A minibinder against a seed plant alpha/beta hydrolase

A phenylalanine on a strand of the target offered its backbone for pairing with the binder, with helices flanking it on either side. The target was an alpha/beta hydrolase fold-3 domain-containing protein from Spermatophyta, and the binder had 70 residues. All structures and binding outcomes here were predicted computationally, not measured.

Target sequence: MTRTSHGSVIMEISTGFFLLDSSGANLVHHVAARAGEVDLSPVRLAGGIPVHPGFVRSERSKSEMEQPESPFLTLDMVDRFLKLALPKGCSKDHPFTCPMGPAAPPLDSLNLPPFLLCVAETDLIRDTEMEYYEAMKKADKDVELLINPGVGHSFYLNKIAVDMDPNTAAQTTGLLEGIVEFIKKH

Starting binder: MKYFLRILKTPNGPTLRAIVDENGDPPVVYGISKKGVKKILDIDDDDDDDELVPPLPEEFAEKLVEKLNK

Predicted complex (target, then binder):
Amino acid sequence: MTRTSHGSVIMEISTGFFLLDSSGANLVHHVAARAGEVDLSPVRLAGGIPVHPGFVRSERSKSEMEQPESPFLTLDMVDRFLKLALPKGCSKDHPFTCPMGPAAPPLDSLNLPPFLLCVAETDLIRDTEMEYYEAMKKADKDVELLINPGVGHSFYLNKIAVDMDPNTAAQTTGLLEGIVEFIKKH
Amino acid sequence: MKYFLRILKTPNGPTLRAIVDENGDPPVVYGISKKGVKKILDIDDDDDDDELVPPLPEEFAEKLVEKLNK
């Protein structure tokens, strides 16, 4: 008992959270799924924190059709994401952008650590991010949801709004505190 | 003060951006090189492995460290 716990110092340094935003946040899912399949010593994930992940599908969602574009995400950027991230001949239904879709491994077959999914209420891709959340819940995954009301994609990067708009400031603080709370409880 | 930002590099391994504790352990990774991602995902790709995948913005990571230290 005692020696194995303390003799695993190297394995303890592998405990951590993987936290990325936007298109980088897609990697939180895929890296976590890989870590559940193989020993990535010294890295071992305690959790994943995708912030506004670029989860989309080929069919436009209601939010993509109805929400306003933002300085940080337009429909053109969503469509061009494929050129930057995916092999040729792939659609937005590829597992990288659509891990909740039929082309991806079933979510219930994955061994995932706890996730905190962060979503902005007026994000252009809010609906497909929520489809991911619902699919994770249906697959019995340990996923928590943090929704920031009244703000759009990557709102915490808009320095003027963070400084000048009371709601954007409050939501940025709430996002930070939610992430800290998630890290501390895991 | 318990946590700070660090860039972690190895000669043949990934470059990481991390929040580390006083012992140097990285409880939060907020950036990783494309080389590192390809290694983890076992992807054989013949382009751009030296750059970071877009990391969590440094200013946001700084605010996160401040909250962790309270």
């Amino acid at each position: 008992m005692t020696r194995t716990s303390h003799g695993s110092v190297i394995m303890e340094i592998s405990t951590g959270f993987f936290l990325l935003d936007s298109s980088g946040a897609n990697l939180v899912h895929h890296v976590a799924a890989r870590a559940g399949e193989v020993d990535l010593s010294p890295v071992r994930l305690a959790g994943g924190i995708p912030v506004h992940p670029g989860f989309v599908r080929s069919e436009r969602s209601k939010s993509e059709m109805e929400q306003p574009e933002s300085p940080f995400l337009t429909l053109d950027m969503v469509d061009r994401f494929l050129k930057l991230a995916l092999p040729k001949g792939c659609s937005k239904d590829h597992p990288f952008t659509c891990p909740m879709g039929p082309a991806a491994p079933p979510l219930d077959s994955l061994n995932l650590p706890p996730f905190l999914l962060c979503v902005a209420e007026t994000d252009l891709i809010r609906d497909t991010e929520m489809e991911y959340y619902e699919a994770m819940k249906k697959a019995d995954k340990d996923v928590e949801l943090l929704i920031n009301p009244g703000v759009g994609h990557s709102f915490y990067l808009n320095k003027i709004a963070v400084d000048m708009d009371p709601n954007t400031a409050a939501q940025t603080t709430g996002l930070l505190e939610g992430i800290v709370e998630f890290i501390k409880k895991h | 003060m318990k946590y700070f930002l660090r860039i972690l590099k190895t000669p043949n391994g990934p470059t990481l951006r991390a929040i580390v504790d006083e012992n140097g352990d990285p409880p939060v990774v907020y950036g990783i090189s494309k080389k590192g991602v390809k290694k983890i995902l076992d992807i054989d790709d013949d382009d751009d492995d030296d750059e970071l995948v877009p990391p969590l913005p440094e200013e946001f990571a700084e605010k996160l460290v401040e909250k962790l230290n309270k």

At the start, the binder's third strand paired with target Phe17 and Leu19. Its first helix lay against target Leu27, His30, Val31 and Arg34, and its second against a largely hydrophobic patch including target Tyr156, Leu176, Ile179 and Val180.

The first trial put valine in place of Pro27 and glutamine in place of Lys39, and was predicted to outperform the starting design. Val27 kept the backbone hydrogen bond to target Phe17, and valine generally suits strands better than proline. Gln39 reached target Val9, as did binder Pro14 and Ile40, while binder Asp42 lost its salt bridge to target Arg34. Either edit could explain the gain, and both were carried forward.

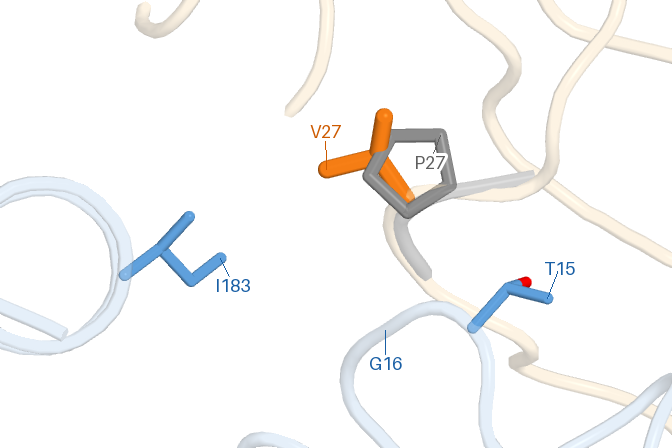
Valine (orange) in place of binder Pro27 (gray), with target Thr15, Gly16 and Ile183 in blue. Only one of the repeated predictions is pictured each time, with dashes for its possible hydrogen bonds; a bond that most other predictions lack is treated as absent in the text.

The predicted outcome of isoleucine in place of Val28, valine in place of Ile40, tyrosine in place of Lys63 and phenylalanine in place of Leu64 was a loss against the best design so far. Val40 gave up target Ile10 and Ile13. The new aromatics reached target Val180, but binder Phe60 came off target Leu175 and Ile179, perhaps crowded by them.

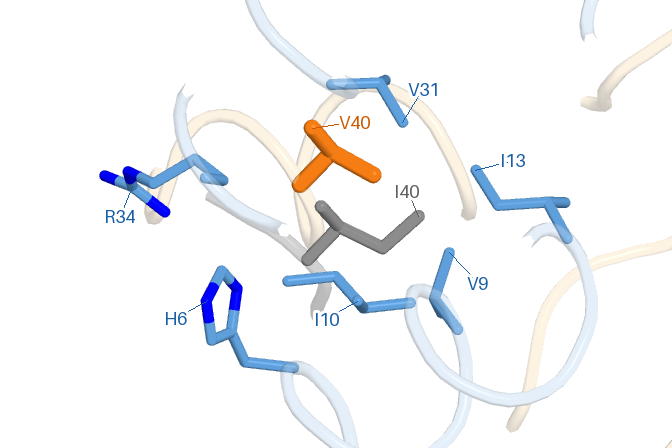
Valine in place of binder Ile40, near target Val9, Ile10, Ile13, Val31 and Arg34.

Isoleucine in place of Leu56, with glutamine in place of Glu59, was about neutral for modelled binding. Ile56 kept the loop's contacts with target Leu19 and Asp21 and added Leu20. Glu59 had by now only grazed target Lys159, so its charge probably mattered little. Neither edit was kept.

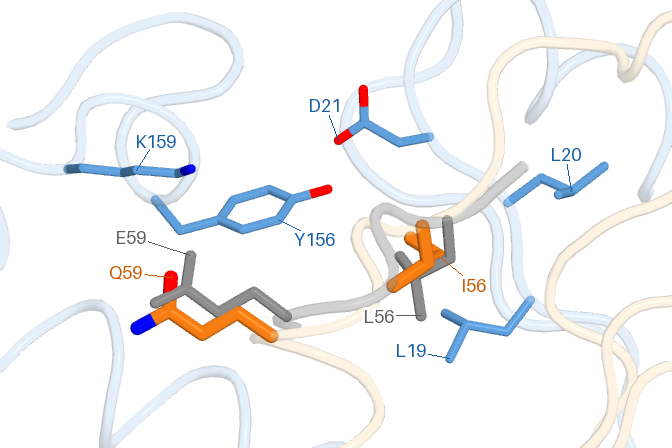
Isoleucine in place of binder Leu56 and glutamine in place of Glu59, near target Leu19, Leu20, Asp21 and Lys159.

With leucine in place of Gly36, isoleucine in place of Gln39, arginine in place of Glu59 and valine in place of Leu68, predicted affinity decreased. Binder positions 14, 39 and 40 all lost their packing on target Val9. Arg59 brought a positive charge close to target Lys159, and the shorter Val68 no longer reached target Ile183. Any of these could have contributed.

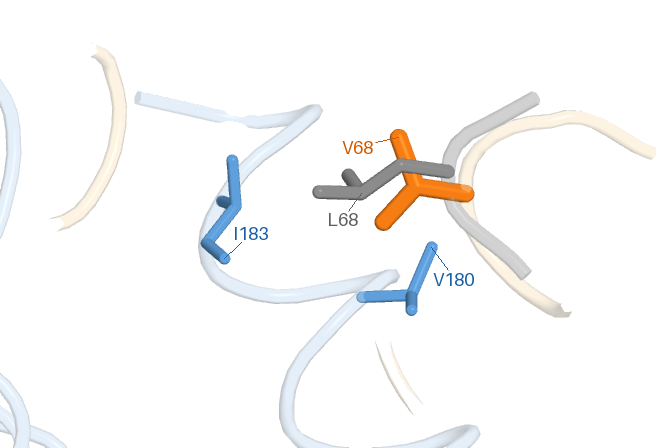
Valine in place of binder Leu68, beside target Val180 and Ile183.

The variant with glutamine in place of Leu16, glutamate in place of Pro57, tyrosine in place of Phe60 and arginine in place of Lys63 was predicted to bind much like the best design so far, and was set aside. Glu57 formed a salt bridge with target Lys159. Tyr60 hydrogen-bonded to that lysine and the backbone of target Tyr156, but left target Leu175 and Ile179. The polar gains may have merely offset lost hydrophobic packing.

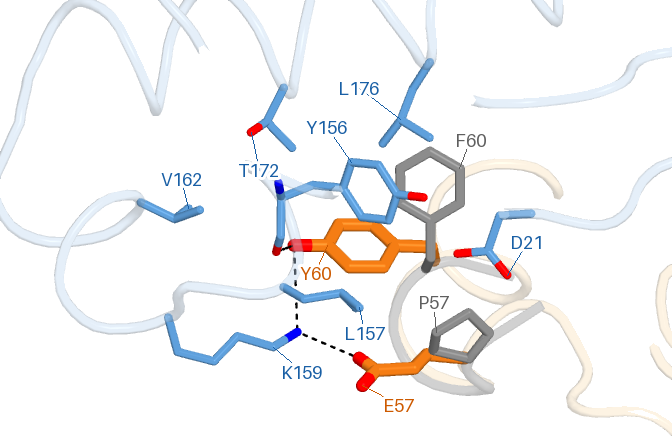
Tyrosine in place of binder Phe60 and glutamate in place of Pro57, near target Tyr156, Leu157, Lys159 and Leu176.

Leucine in place of Pro26, methionine in place of Gly36, asparagine in place of Asp42 and lysine in place of Leu68 together made a loser for predicted binding. Position 26 lost a backbone hydrogen bond to target Thr15, and position 42 its hydrogen bond to target His6. Met36 found no lasting partner. Lys68 dropped target Ile183 and put a charge by the nonpolar target Val180, plausibly a poor fit.

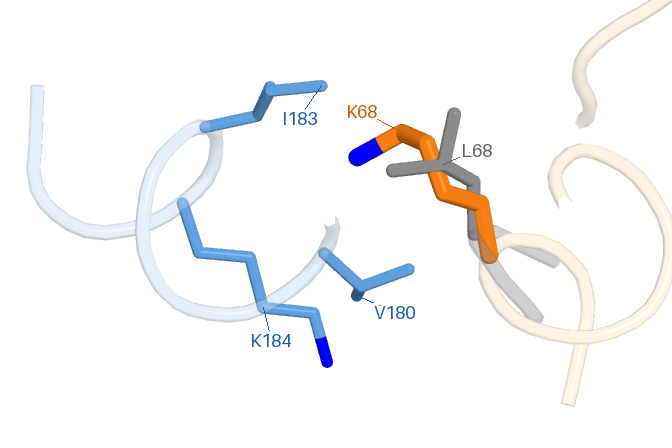
Lysine in place of binder Leu68, beside target Val180, Ile183 and Lys184.

A binder carrying alanine in place of Ile40 and methionine in place of Lys67 roughly matched the best design so far in the predictions, and was not kept. Ala40 touched only target Val31, and Met67 traded a salt bridge with target Glu177 for packing on target Val180. Restored contacts, binder Leu41 with target Val31 and binder Asp42 with target Arg34, may have compensated.

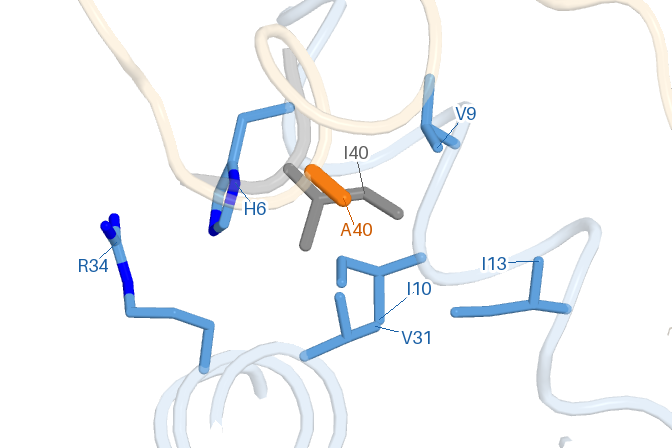
Alanine in place of binder Ile40, near target Val9, Ile10, Ile13, Val31 and Arg34.

The computed outcome of isoleucine in place of Val28 and isoleucine in place of Phe60 was no clear change. Ile28 added target Ile183 to its contact with Leu19, while Ile60 kept only target Tyr156. The contacts did not readily explain why shedding so much packing cost so little. Both edits were dropped.

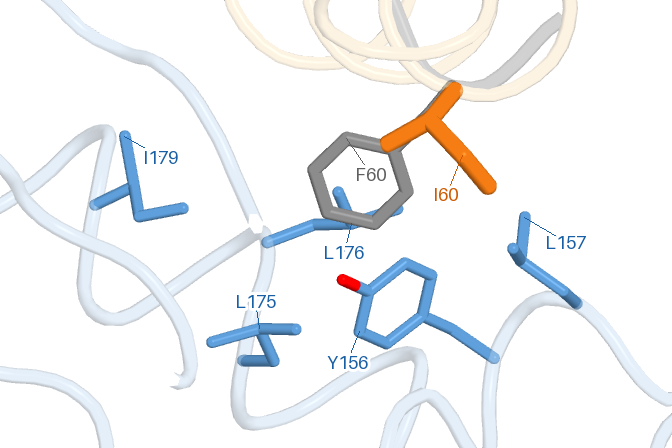
Isoleucine in place of binder Phe60, near target Tyr156, Leu175, Leu176 and Ile179.

Aspartate in place of Gln39, glutamate in place of Asp42, serine in place of Pro57 and alanine in place of Lys67 were together about neutral for predicted binding, and were not adopted. Glu42 made a salt bridge with target Arg34, whereas the other edits loosened contact with target Val9, Leu157, Leu176 and Glu177. The salt bridge from binder Lys67 again looked dispensable.

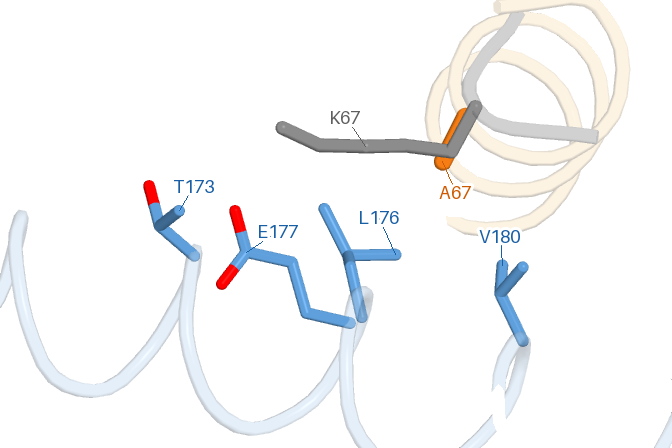
Alanine in place of binder Lys67, near target Leu176, Glu177 and Val180.

As a result of alanine in place of Val53, alanine in place of Pro54, leucine in place of Lys63 and glutamate in place of Lys67, predicted affinity increased. Leu63 offered target Leu176 a fully nonpolar partner, a plausible but unisolated cause. Glu67 added target Val180 yet sat near the like charge of target Glu177, and the alanines on the fourth strand made only faint contact. This became the best design so far.

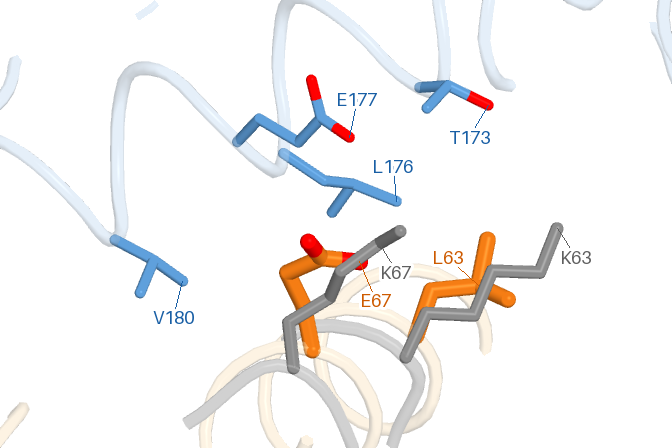
Glutamate in place of binder Lys67 and leucine in place of Lys63, near target Leu176, Glu177 and Val180.

The variant with valine in place of Pro26 and alanine in place of Glu67 was about equal to the best design so far in modelled binding. Loop position 26 still only brushed target Glu12, Thr15 and Gly16. Ala67 removed the like-charge pairing with target Glu177 but also most of that position's packing, effects that may have cancelled.

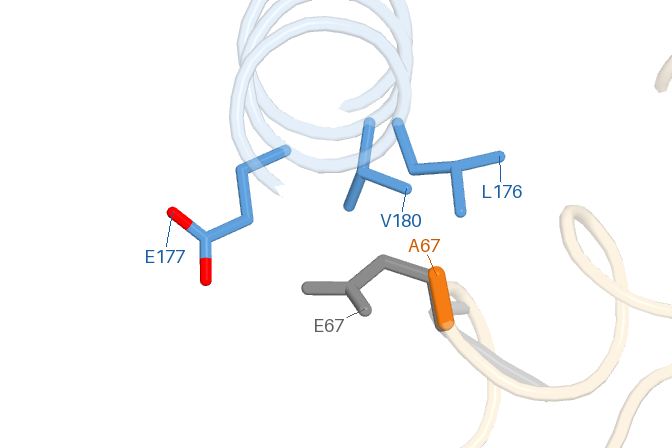
Alanine in place of binder Glu67, near target Leu176, Glu177 and Val180.

Asparagine in place of Pro11, with alanine in place of Glu67, could be called neutral for predicted binding. Loop position 11 had no stable contact before or after, and Ala67 again just skimmed target Leu176 and Val180. Binder Ile40 slipped off target Ile13 without evident cost.

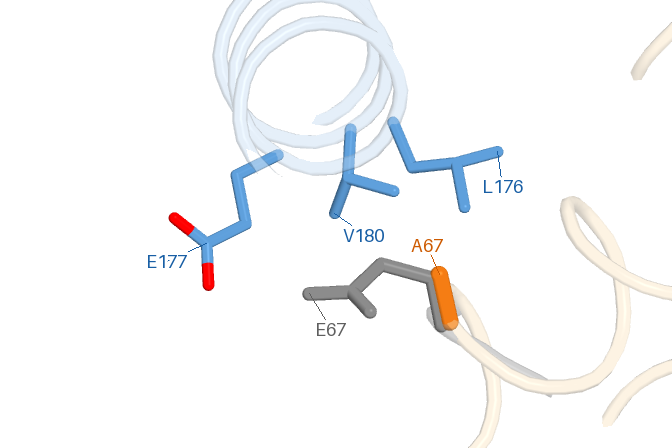
Alanine in place of binder Glu67, with target Leu176, Glu177 and Val180.

A binder carrying asparagine in place of Pro11 and valine in place of Pro26 was predicted to roughly match the best design so far. Asn11 stayed clear of the target, and Val26 lightly touched target Thr15 and Gly16. Both loop positions seemed tolerant, but none of these paired edits was adopted.

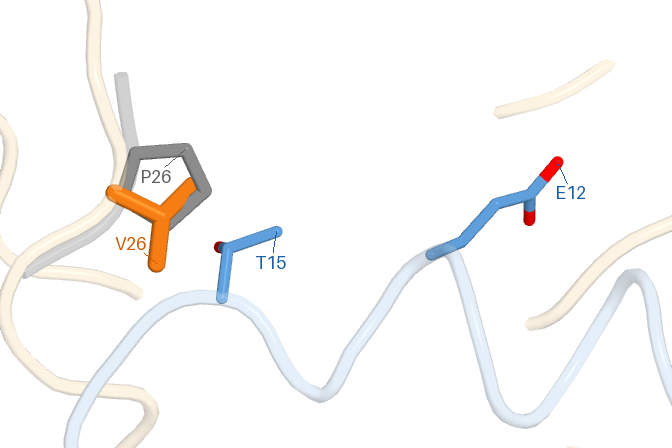
Valine in place of binder Pro26, near target Glu12 and Thr15.

The predicted outcome of valine in place of Pro26, valine in place of Ile40, proline in place of Asp46 and serine in place of Pro55 was an improvement. Val40 exchanged target Ile13 for Ile10 and kept its backbone hydrogen bond to target Arg34. The other edited residues made little or no contact, though binder Leu16 gained target Glu12, binder Ala54 gained target Leu20, and binder Ile32 left target Phe18. Since Val40 had also appeared in a losing variant, the gain may have reflected a subtle repositioning by the whole set, which was carried forward.

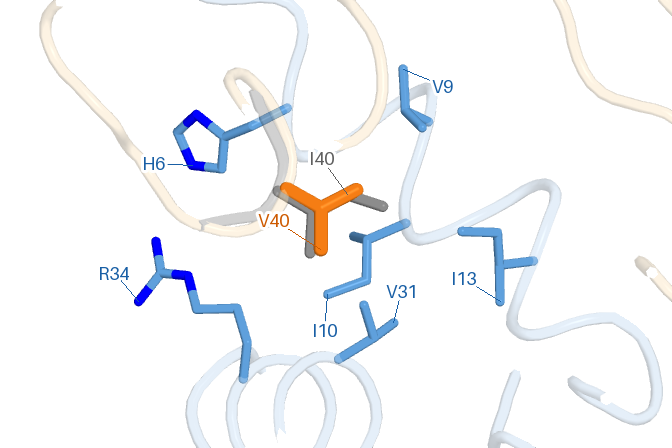
Valine in place of binder Ile40, with target Val9, Ile10, Ile13, Val31 and Arg34.

Phenylalanine in place of Ser55, with isoleucine in place of Glu67, hindered modelled binding. Phe55 hardly engaged target Leu20 and Asp21 despite its bulk, and Ile67 lost contact with target Glu177. Farther away, binder Val40 lost packing on target Ile10 and Arg34, and binder Leu41 moved from target Val31 to Phe96, suggesting that the first helix had shifted.

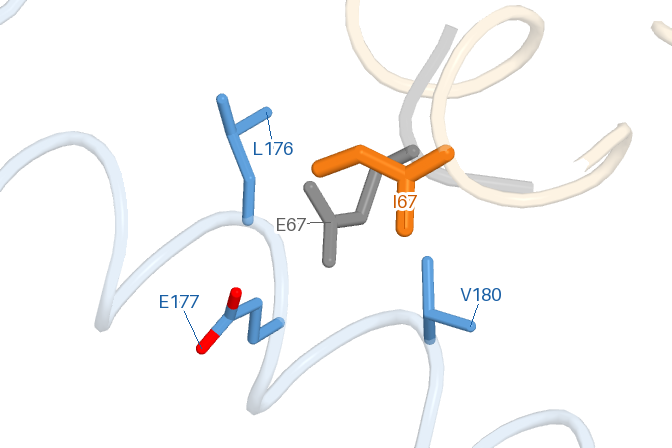
Isoleucine in place of binder Glu67, near target Leu176, Glu177 and Val180.

The best design overall combined Val26, Val27, Gln39, Val40, Pro46, Ala53, Ala54, Ser55, Leu63 and Glu67. It was predicted to bind far better than the start, with a confidently modelled interface.

Final binder: MKYFLRILKTPNGPTLRAIVDENGDVVVVYGISKKGVKQVLDIDDPDDDDELAASLPEEFAELLVEELNK

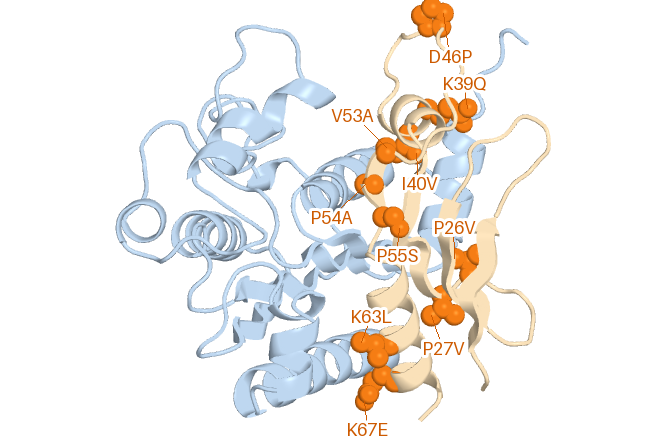
The final complex, with the target pale blue, the binder pale orange and side chains that differ from the start as orange spheres.

The predictions favored valines at binder positions 27 to 29, along the strand pairing with target Phe17 and Leu19. On the first helix, they favored Gln39 by target Val9 and a modest hydrophobic side chain at 40, facing target Val9, Ile10 and Val31. On the second, they favored nonpolar residues at 60, 63, 64 and 68 over target Tyr156, Leu176, Ile179 and Val180. Positions 60 and 67 tolerated several side chains, and added salt bridges brought no clear gain.

The predictions disfavored variants with bulk at binder position 36 or 55, aromatics at both 63 and 64, arginine at 59 beside target Lys159, or valine or lysine in place of Leu68. Each came with other edits, so these remained cautions rather than isolated causes.